The target is a phage tail assembly protein from Neisseriales, possibly a single domain of it.

Target sequence: MSEVRIQLSVPIKAHGEEITELVLRKPSPDEAKTIGVLPYRMNDYSSIPDINISAACRYVSLCAGIPPSSVDQMDIADLNTACWAVTGFFWQRGSQT

Starting nanobody, numbered sequentially along the chain: QVQLQESGGGLVQPGGSLRLSCAASGSISDNYIMGWYRQPPGKQREWVATILGGGYQKYADSVKGRFAISRDNAKNTVYLQMNDLKPEDTAVYYCNAFHLGVHSWGQGTQVTVSS

Here is the predicted structure of the unmutated complex.
């Protein structure tokens, strides 16, 4: 699973183009080190980790290759889906790179 | 969305063991959070165990050391090995899958530990 595709409920503008699909790739270790925090935190009361929304949005921008201003245009439900997608990449083991 | 079917429940004596299985109708990948919950008679559903795609496992304090969760993505199946069962483990056990912000639940399987 090297990428996640999300159909956007409203179009957004990125790089001078209107897009209707967000394509999220796995972040690199260097990108994660640059952001400096995980997009999630485990907890002691449920099976579901807590999202760090600020960090998750930075991962969405990087992983989709869109500027932060484009992330700000997203419908909030689409952004929620994207935040969980980038979080899930941290649990996927790759084969060889 | 995935459909889940639990199996392996039944009646067991205190100290006994059971292995629950949760078969998924669709592919489960590493970015699915898989878990087990249980609902004891007359009580609210409570979390039991979690397994992430990378193998990270977490358990409720009441079952640590007695229960073990595992997953086999190739078989689209999650397991709960329950050892040293106690009357307080009596409950309907539910499998849960969480993916992209959405929960999927099975119908549940009854486990009864009679003293």
């Amino acid at each position: 699973m090297s990428e996640v595709r999300i159909q956007l409920s409203v179009p957004i503008k990125a790089h001078g183009e209107e897009i209707t699909e967000l394509v999220l790739r796995k972040p690199s270790p260097d990108e994660a080190k640059t952001i400096g925090v995980l997009p999630y935190r485990m907890n002691d009361y449920s099976s579901i980790p807590d999202i760090n929304i600020s960090a998750a949005c930075r991962y969405v921008s990087l992983c989709a290759g869109i500027p932060p201003s484009s992330v700000d245009q997203m419908d909030i439900a689409d952004l929620n889906t994207a935040c969980w997608a980038v979080t899930g990449f941290f649990w996927q083991r790759g084969s060889q790179t | 969305q995935v459909q889940l079917q639990e199996s392996g429940g039944g009646l067991v004596q205190p100290g006994g063991s059971l292995r629950l299985s949760c078969a998924a109708s669709g592919s489960i990948s590493d970015n699915y959070i898989m878990g087990w919950y249980r609902q004891p008679p007359g009580k609210q559903r409570e979390w039991v165990a979690t397994i992430l795609g990378g193998g990270y496992q977490k358990y409720a304090d009441s079952v640590k050391g007695r229960f073990a969760i595992s997953r086999d993505n190739a078989k689209n199946t999650v397991y709960l090995q329950m050892n040293d069962l106690k009357p307080e483990d009596t409950a309907v056990y539910y499998c849960n899958a969480f993916h992209l912000g959405v929960h999927s639940w099975g119908q549940g399987t009854q486990v009864t530990v009679s003293s």

Nothing here is measured; all structures and effects on binding are computed predictions.

What is the verdict on G54S, G55D and Y56F, all in the binder's CDR2? Neutral, by prediction. The backbone of G54 hydrogen-bonds to the target's W91 and R93, whereas serine makes no lasting contact. D55 adds a salt bridge to R93, and the ring at 56 moves from the target's M42 to W91. Gains and losses may cancel, and the starting design remains the baseline.

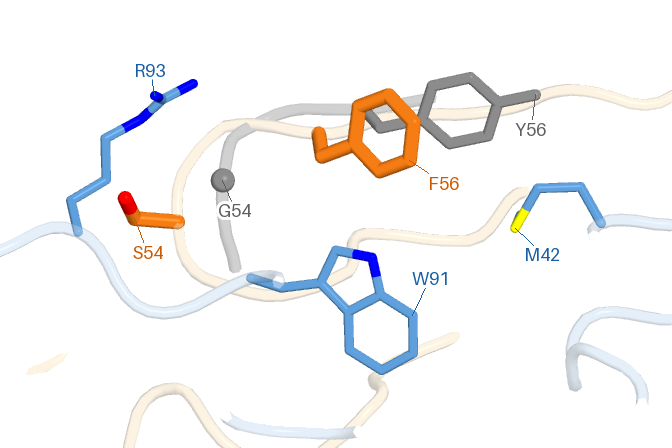
Y56F and G54S near the target's M42, W91 and R93, with old side chains gray, new ones orange and target residues blue. In every panel, a dashed line is a polar contact in that particular model; the text counts only contacts that most of the models share.

Are S29R and L100F likely to harm binding? Yes, they are predicted to be harmful. Position 29 in CDR1 has no stable target contact with either side chain. In CDR3, L100 rests against the target's helical A85, and phenylalanine reaches V4 as well, while the binder's I33 loses the target's I48. The larger ring touches more without improving the candidate.

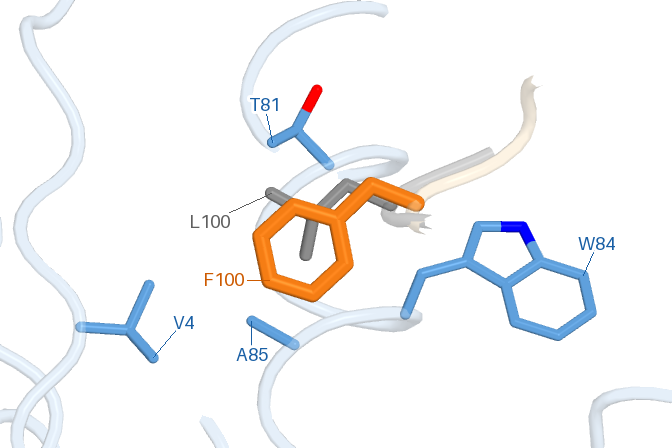
L100F with the target's V4, T81, W84 and A85.

What do Y56G and G101R do to affinity for the target? They reduce predicted affinity sharply. Glycine removes the ring that lies against the target's M42, and arginine puts a long, charged chain where CDR3 only grazes the target's W84. The candidate cannot be placed reliably on the target, so its contacts are unknown.

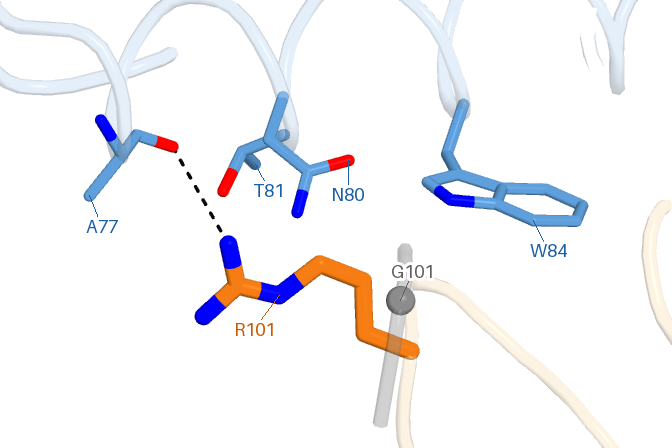
G101R with the target's A77, N80, T81 and W84.

How do Y56E and G101L fare? The prediction is detrimental. E56 keeps tyrosine's contact with the target's M42 and adds a hydrogen bond to Y40, while L101 packs against the target's W84, which glycine hardly reaches. These local gains do not explain the decline, though the binder's I33 again loses the target's I48.

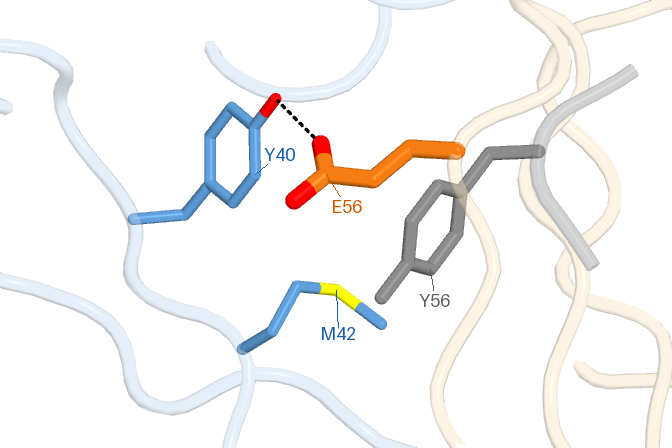
Y56E with the target's Y40 and M42.

Would D30V and G101V be expected to hurt binding? Yes, they would. In CDR1, valine keeps aspartate's contact with the target's Q92 but gives up the charge. V101 only brushes the target's N80, T81 and W84, and the binder's I33 parts from I48. Three different replacements for G101 have now appeared in poorer candidates, so glycine may suit this loop, although none is tested alone.

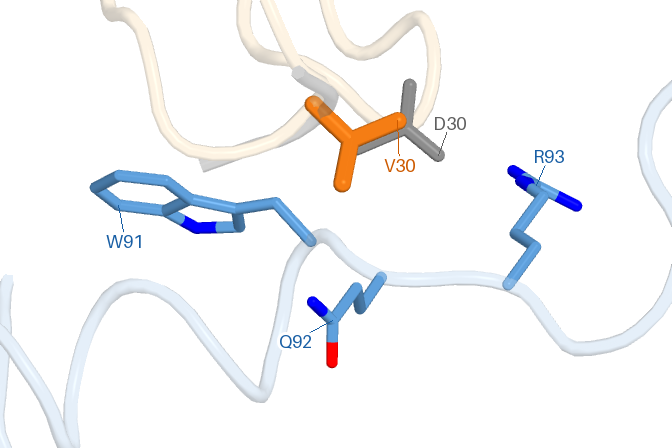
D30V with the target's W91, Q92 and R93.

What happens to affinity with T50S, L52F and L100F? It is predicted to fall. In CDR2, serine retains threonine's contact with the target's S47 despite losing a methyl group. F52 extends leucine's contact with the target's W91 to M42 and P49, and F100 again adds V4. The broader aromatic packing brings no overall benefit, for reasons the contacts leave unclear.

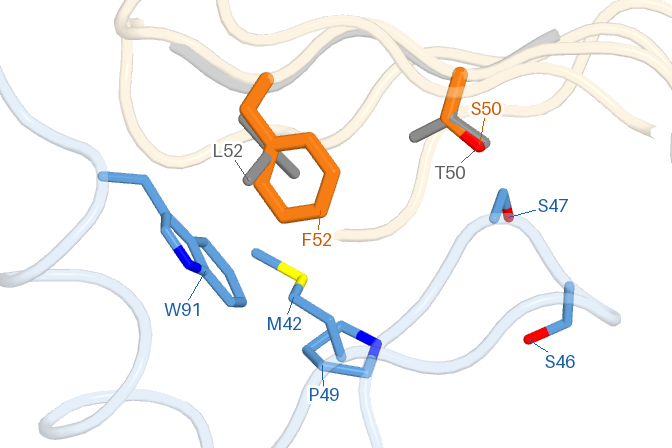
L52F and T50S with the target's M42, S46, S47, P49 and W91.

What is the verdict on I33V, T50L and K58H? Detrimental in the model, which finds no dependable bound arrangement. In the baseline, I33 nestles among the target's S47, I48, P49 and W91, T50 touches S47, and K58 hydrogen-bonds to the backbone of N43. Shortening the first, making the second larger and nonpolar, and losing lysine's reach could each weaken the hold on this target loop.

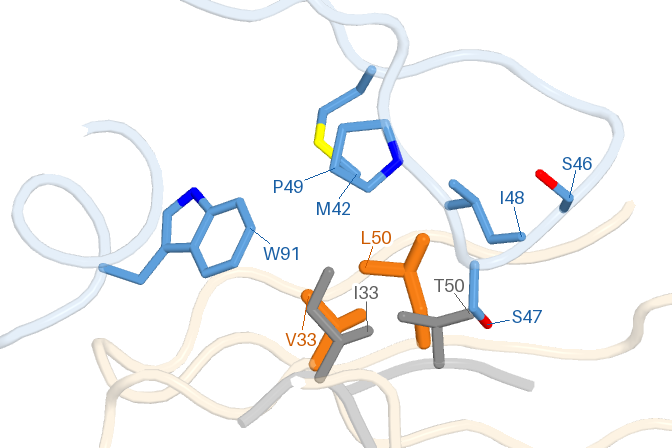
I33V and T50L with the target's M42, S46, S47, I48, P49 and W91.

Are L52Y, G54D and F98I likely to be harmful? Yes, the predicted harm is large, and the binding geometry becomes uncertain. L52 normally meets the target's W91, G54 makes backbone hydrogen bonds, and F98 in CDR3 lies against the target's I48 and W84. Tyrosine adds bulk, aspartate restricts the backbone and isoleucine removes an aromatic face; any of these could be responsible.

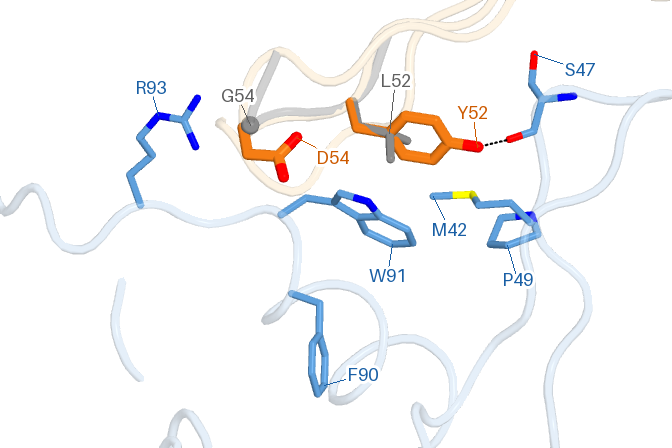
G54D and L52Y with the target's M42, S47, P49, F90, W91 and R93.

How do G35L, G54S and G55D affect affinity? They raise predicted affinity greatly. At the end of CDR1, leucine reaches the target's S47, where glycine has no steady contact. S54 gives up the backbone hydrogen bonds, D55 pairs with the target's R93, and the binder's T50 gains a hydrogen bond to the backbone of S47. The same CDR2 pair is neutral alongside Y56F, which suggests that filling space at 35 matters. This candidate becomes the baseline.

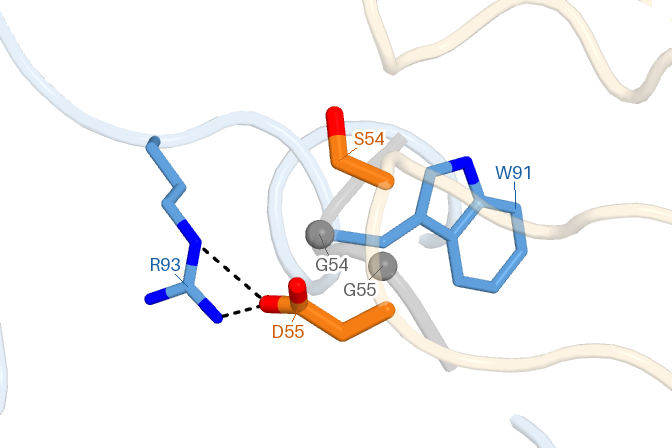
G54S and G55D with the target's W91 and R93.

How do L35I and Y56F fare? They are predicted to be beneficial. Isoleucine preserves leucine's contact with the target's S47, and the binder's framework residues Y37 and W47 regain packing against S47 and S46, respectively. Without its hydroxyl, the ring at 56 shifts from the target's M42 to W91, while the binder's K58 picks up M42. A snugger fit around the target loop is plausible, and both substitutions join the baseline.

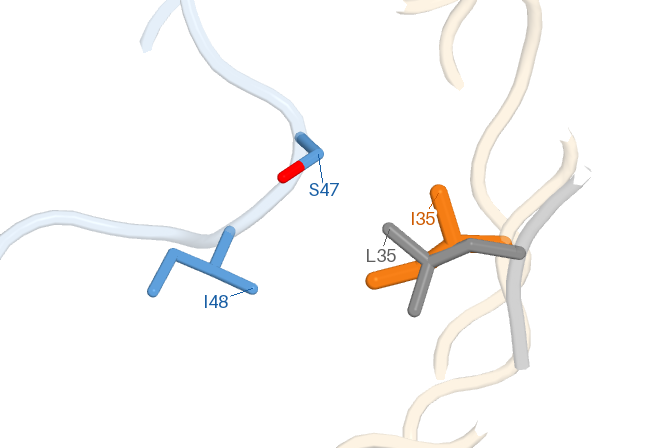
L35I with the target's S47 and I48.

Should I35Y, L52R and F98G be expected to damage binding? Yes, severely, and no trustworthy complex emerges. Tyrosine may crowd the space I35 fills beside the target's S47. Arginine brings charge to the nonpolar patch of M42, P49 and W91 that L52 covers, and glycine strips away the ring facing the target's I48 and W84.

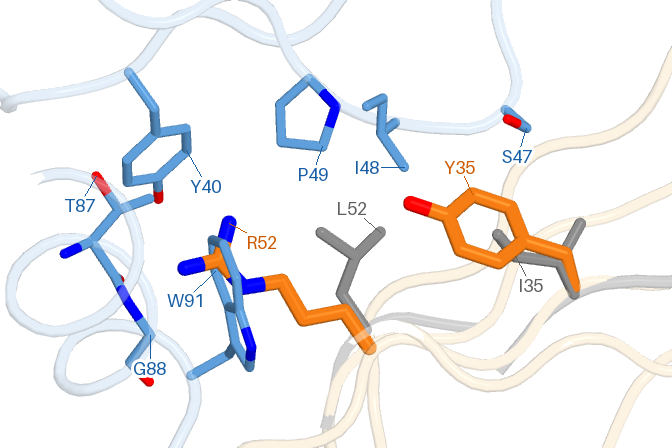
L52R and I35Y, overlaid on the baseline's pose, with the target's Y40, S47, I48, P49, T87, G88 and W91.

What do I35G and D55G do to affinity? They lower it greatly in the prediction. G35 scarcely reaches the target's S47, and G55 cannot form the salt bridge to R93. The binder's T50 also loses its hydrogen bond to the backbone of S47. Restoring both glycines supports the value of these side chains together, without separating their shares.

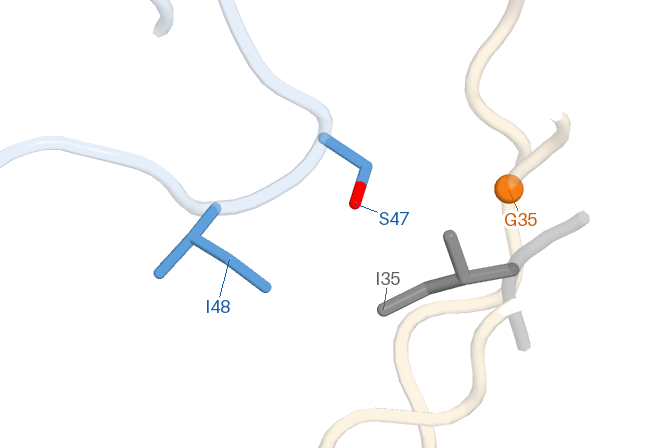
I35G with the target's S47 and I48.

What is the verdict on I33V and I35Q? Strongly detrimental, by prediction. The shorter V33 holds the target's I48 and W91 but loses P49. Q35 replaces packing against the target's S47 with a hydrogen bond, and the binder's Y37 and W47 lose packing along that loop. A polar bond seems a poor trade for nonpolar fit here, though valine may share the blame.

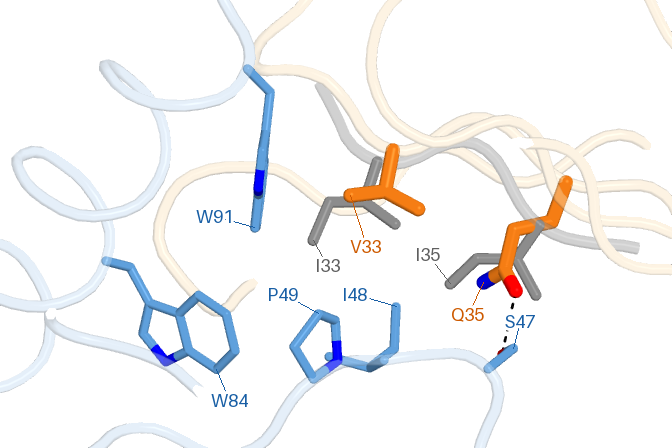
I33V and I35Q with the target's S47, I48, P49, W84 and W91.

Are I35G and F98L likely to harm binding? Yes, the modelled loss is large. L98 still touches the target's I48 and W84, as phenylalanine does, but G35 no longer holds S47. The binder's I33 loses I48, and K58 loses a hydrogen bond to N43. This second steep decline with G35 points toward an unfilled space there, although leucine's smaller surface could contribute.

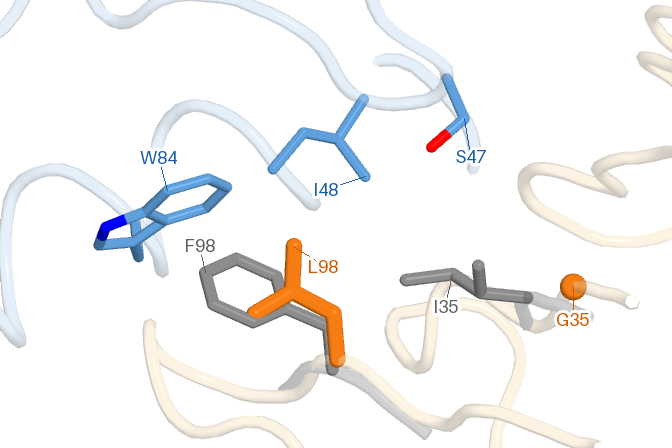
F98L and I35G with the target's S47, I48 and W84.

What becomes of affinity with T50L and L100P? It is predicted to drop steeply, with no reliable placement on the target. Leucine lacks the hydroxyl of T50, which packs against the target's S47 and hydrogen-bonds to its backbone. Proline replaces the leucine touching the target's A85 and may distort CDR3. Both candidates carrying T50L lack a clear binding mode, which casts suspicion on it.

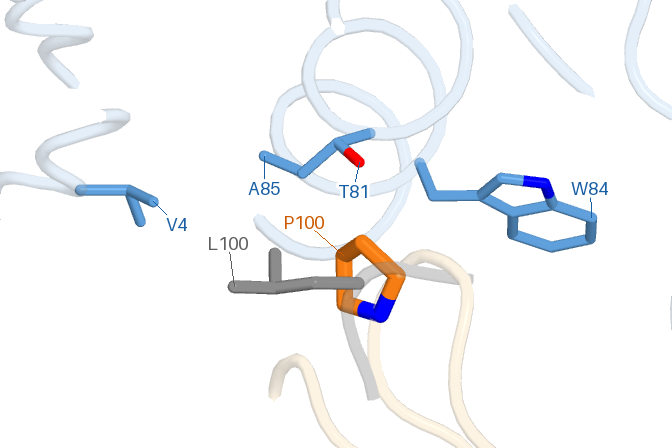
L100P with the target's V4, T81, W84 and A85.

How do Q57L and H99R fare? The predicted effect is beneficial. Neither glutamine nor leucine at CDR2 position 57 holds a target contact, and R99 in CDR3 only skims the target's V4, where histidine has no stable partner. Elsewhere, the binder's W47 gains the target's D44 and L100 gains T81, while N31 loses G88. The benefit may be indirect, since the substituted residues' contacts explain little. Both enter the baseline.

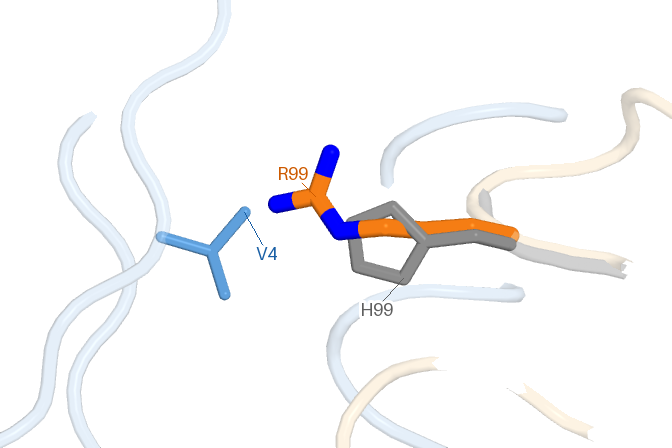
H99R with the target's V4.

Would I35V and L100F be expected to hurt binding? Yes, considerably. V35 still meets the target's S47, and F100 adds W84 to leucine's contacts with V4, T81 and A85. However, the binder's W47 loses the target's D44 and Y45, and K58 loses a hydrogen bond to N43. Less bulk at 35 or more at 100 may unsettle the loop contacts; all three candidates with L100F fall below their baselines.

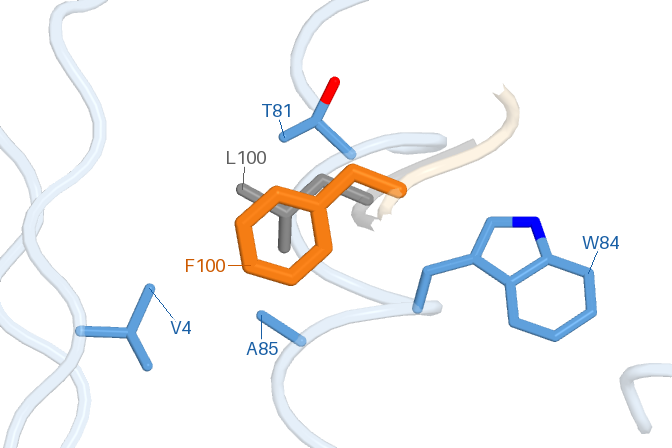
L100F with the target's V4, T81, W84 and A85.

What do T50N, L52F and L100S do to affinity? They cut predicted affinity sharply. N50 keeps threonine's packing and hydrogen bond with the target's S47, and F52 adds M42 to leucine's P49 and W91. Small, polar S100 gives up packing on the target's V4, T81 and A85 and merely grazes the helix. That loss is a plausible cause, though the binder's I33 and W47 also shed loop contacts.

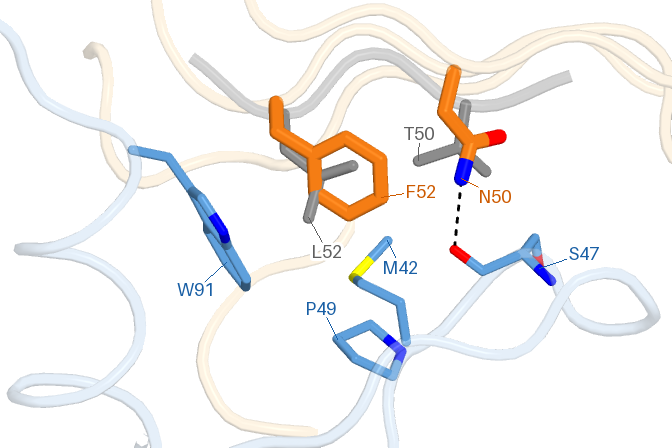
L52F and T50N with the target's M42, S47, P49 and W91.

What is the verdict on D55Q, R99W and G101W? Strongly detrimental in the prediction. Neutral Q55 touches the target's R93 but cannot form aspartate's salt bridge. W99 packs against the target's V4 and A85, and W101 against N80 and W84, where the previous residues make only glancing contact. The binder's L100 loses V4, and W47 loses D44 and Y45. The added bulk apparently fails to repay the lost charge pairing and packing.

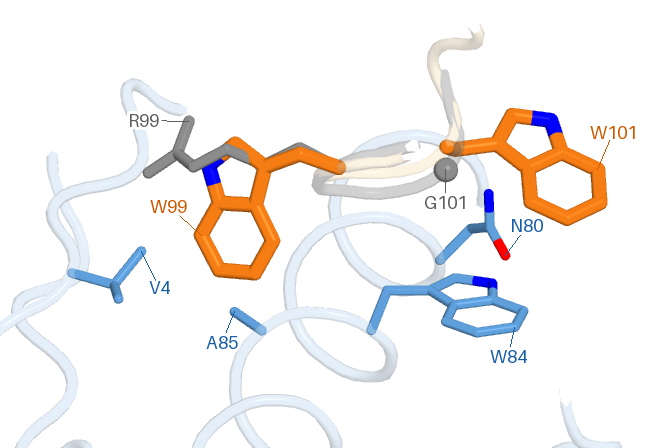
R99W and G101W with the target's V4, N80, W84 and A85.

The best design overall carries G35I, G54S, G55D, Y56F, Q57L and H99R. It is predicted to bind far better than the starting nanobody, and its interface is modelled with confidence.

Final sequence: QVQLQESGGGLVQPGGSLRLSCAASGSISDNYIMIWYRQPPGKQREWVATILGSDFLKYADSVKGRFAISRDNAKNTVYLQMNDLKPEDTAVYYCNAFRLGVHSWGQGTQVTVSS

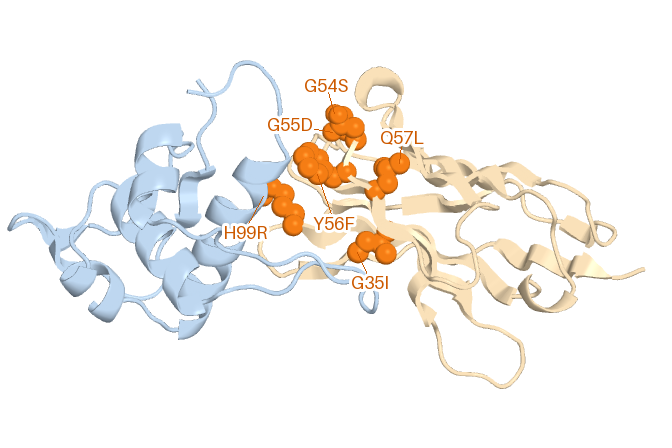
The whole final complex, with the target pale blue, the binder pale orange and side chains that differ from the start as orange spheres.

The predictions favor a close fit around the target's loop from M42 to P49, especially S47. On the binder, that means a medium-sized nonpolar side chain at 35, preferably isoleucine, with Y37 and T50 hydrogen-bonding to S47. W47 lies along the loop, and the long K58 side chain reaches the target's N43 and S46.

They also favor nonpolar cover for the target's I48, P49, W84 and W91, shared among the binder's I33, L52, F56 and F98. An acidic residue at 55 complements the target's R93, and leucine at 100 suits the surface formed by V4, T81 and A85. L57 and R99 are favored as a pair, with no clear direct role.

The predictions argue against glycine, glutamine, valine or tyrosine at 35, shortening I33 or F98, replacing T50, losing the charge at 55, and enlarging positions 52, 100 or 101. Because every candidate combines substitutions, these individual preferences remain inferences. Extra contacts alone often bring no predicted gain, particularly when the existing hold on the target loop loosens.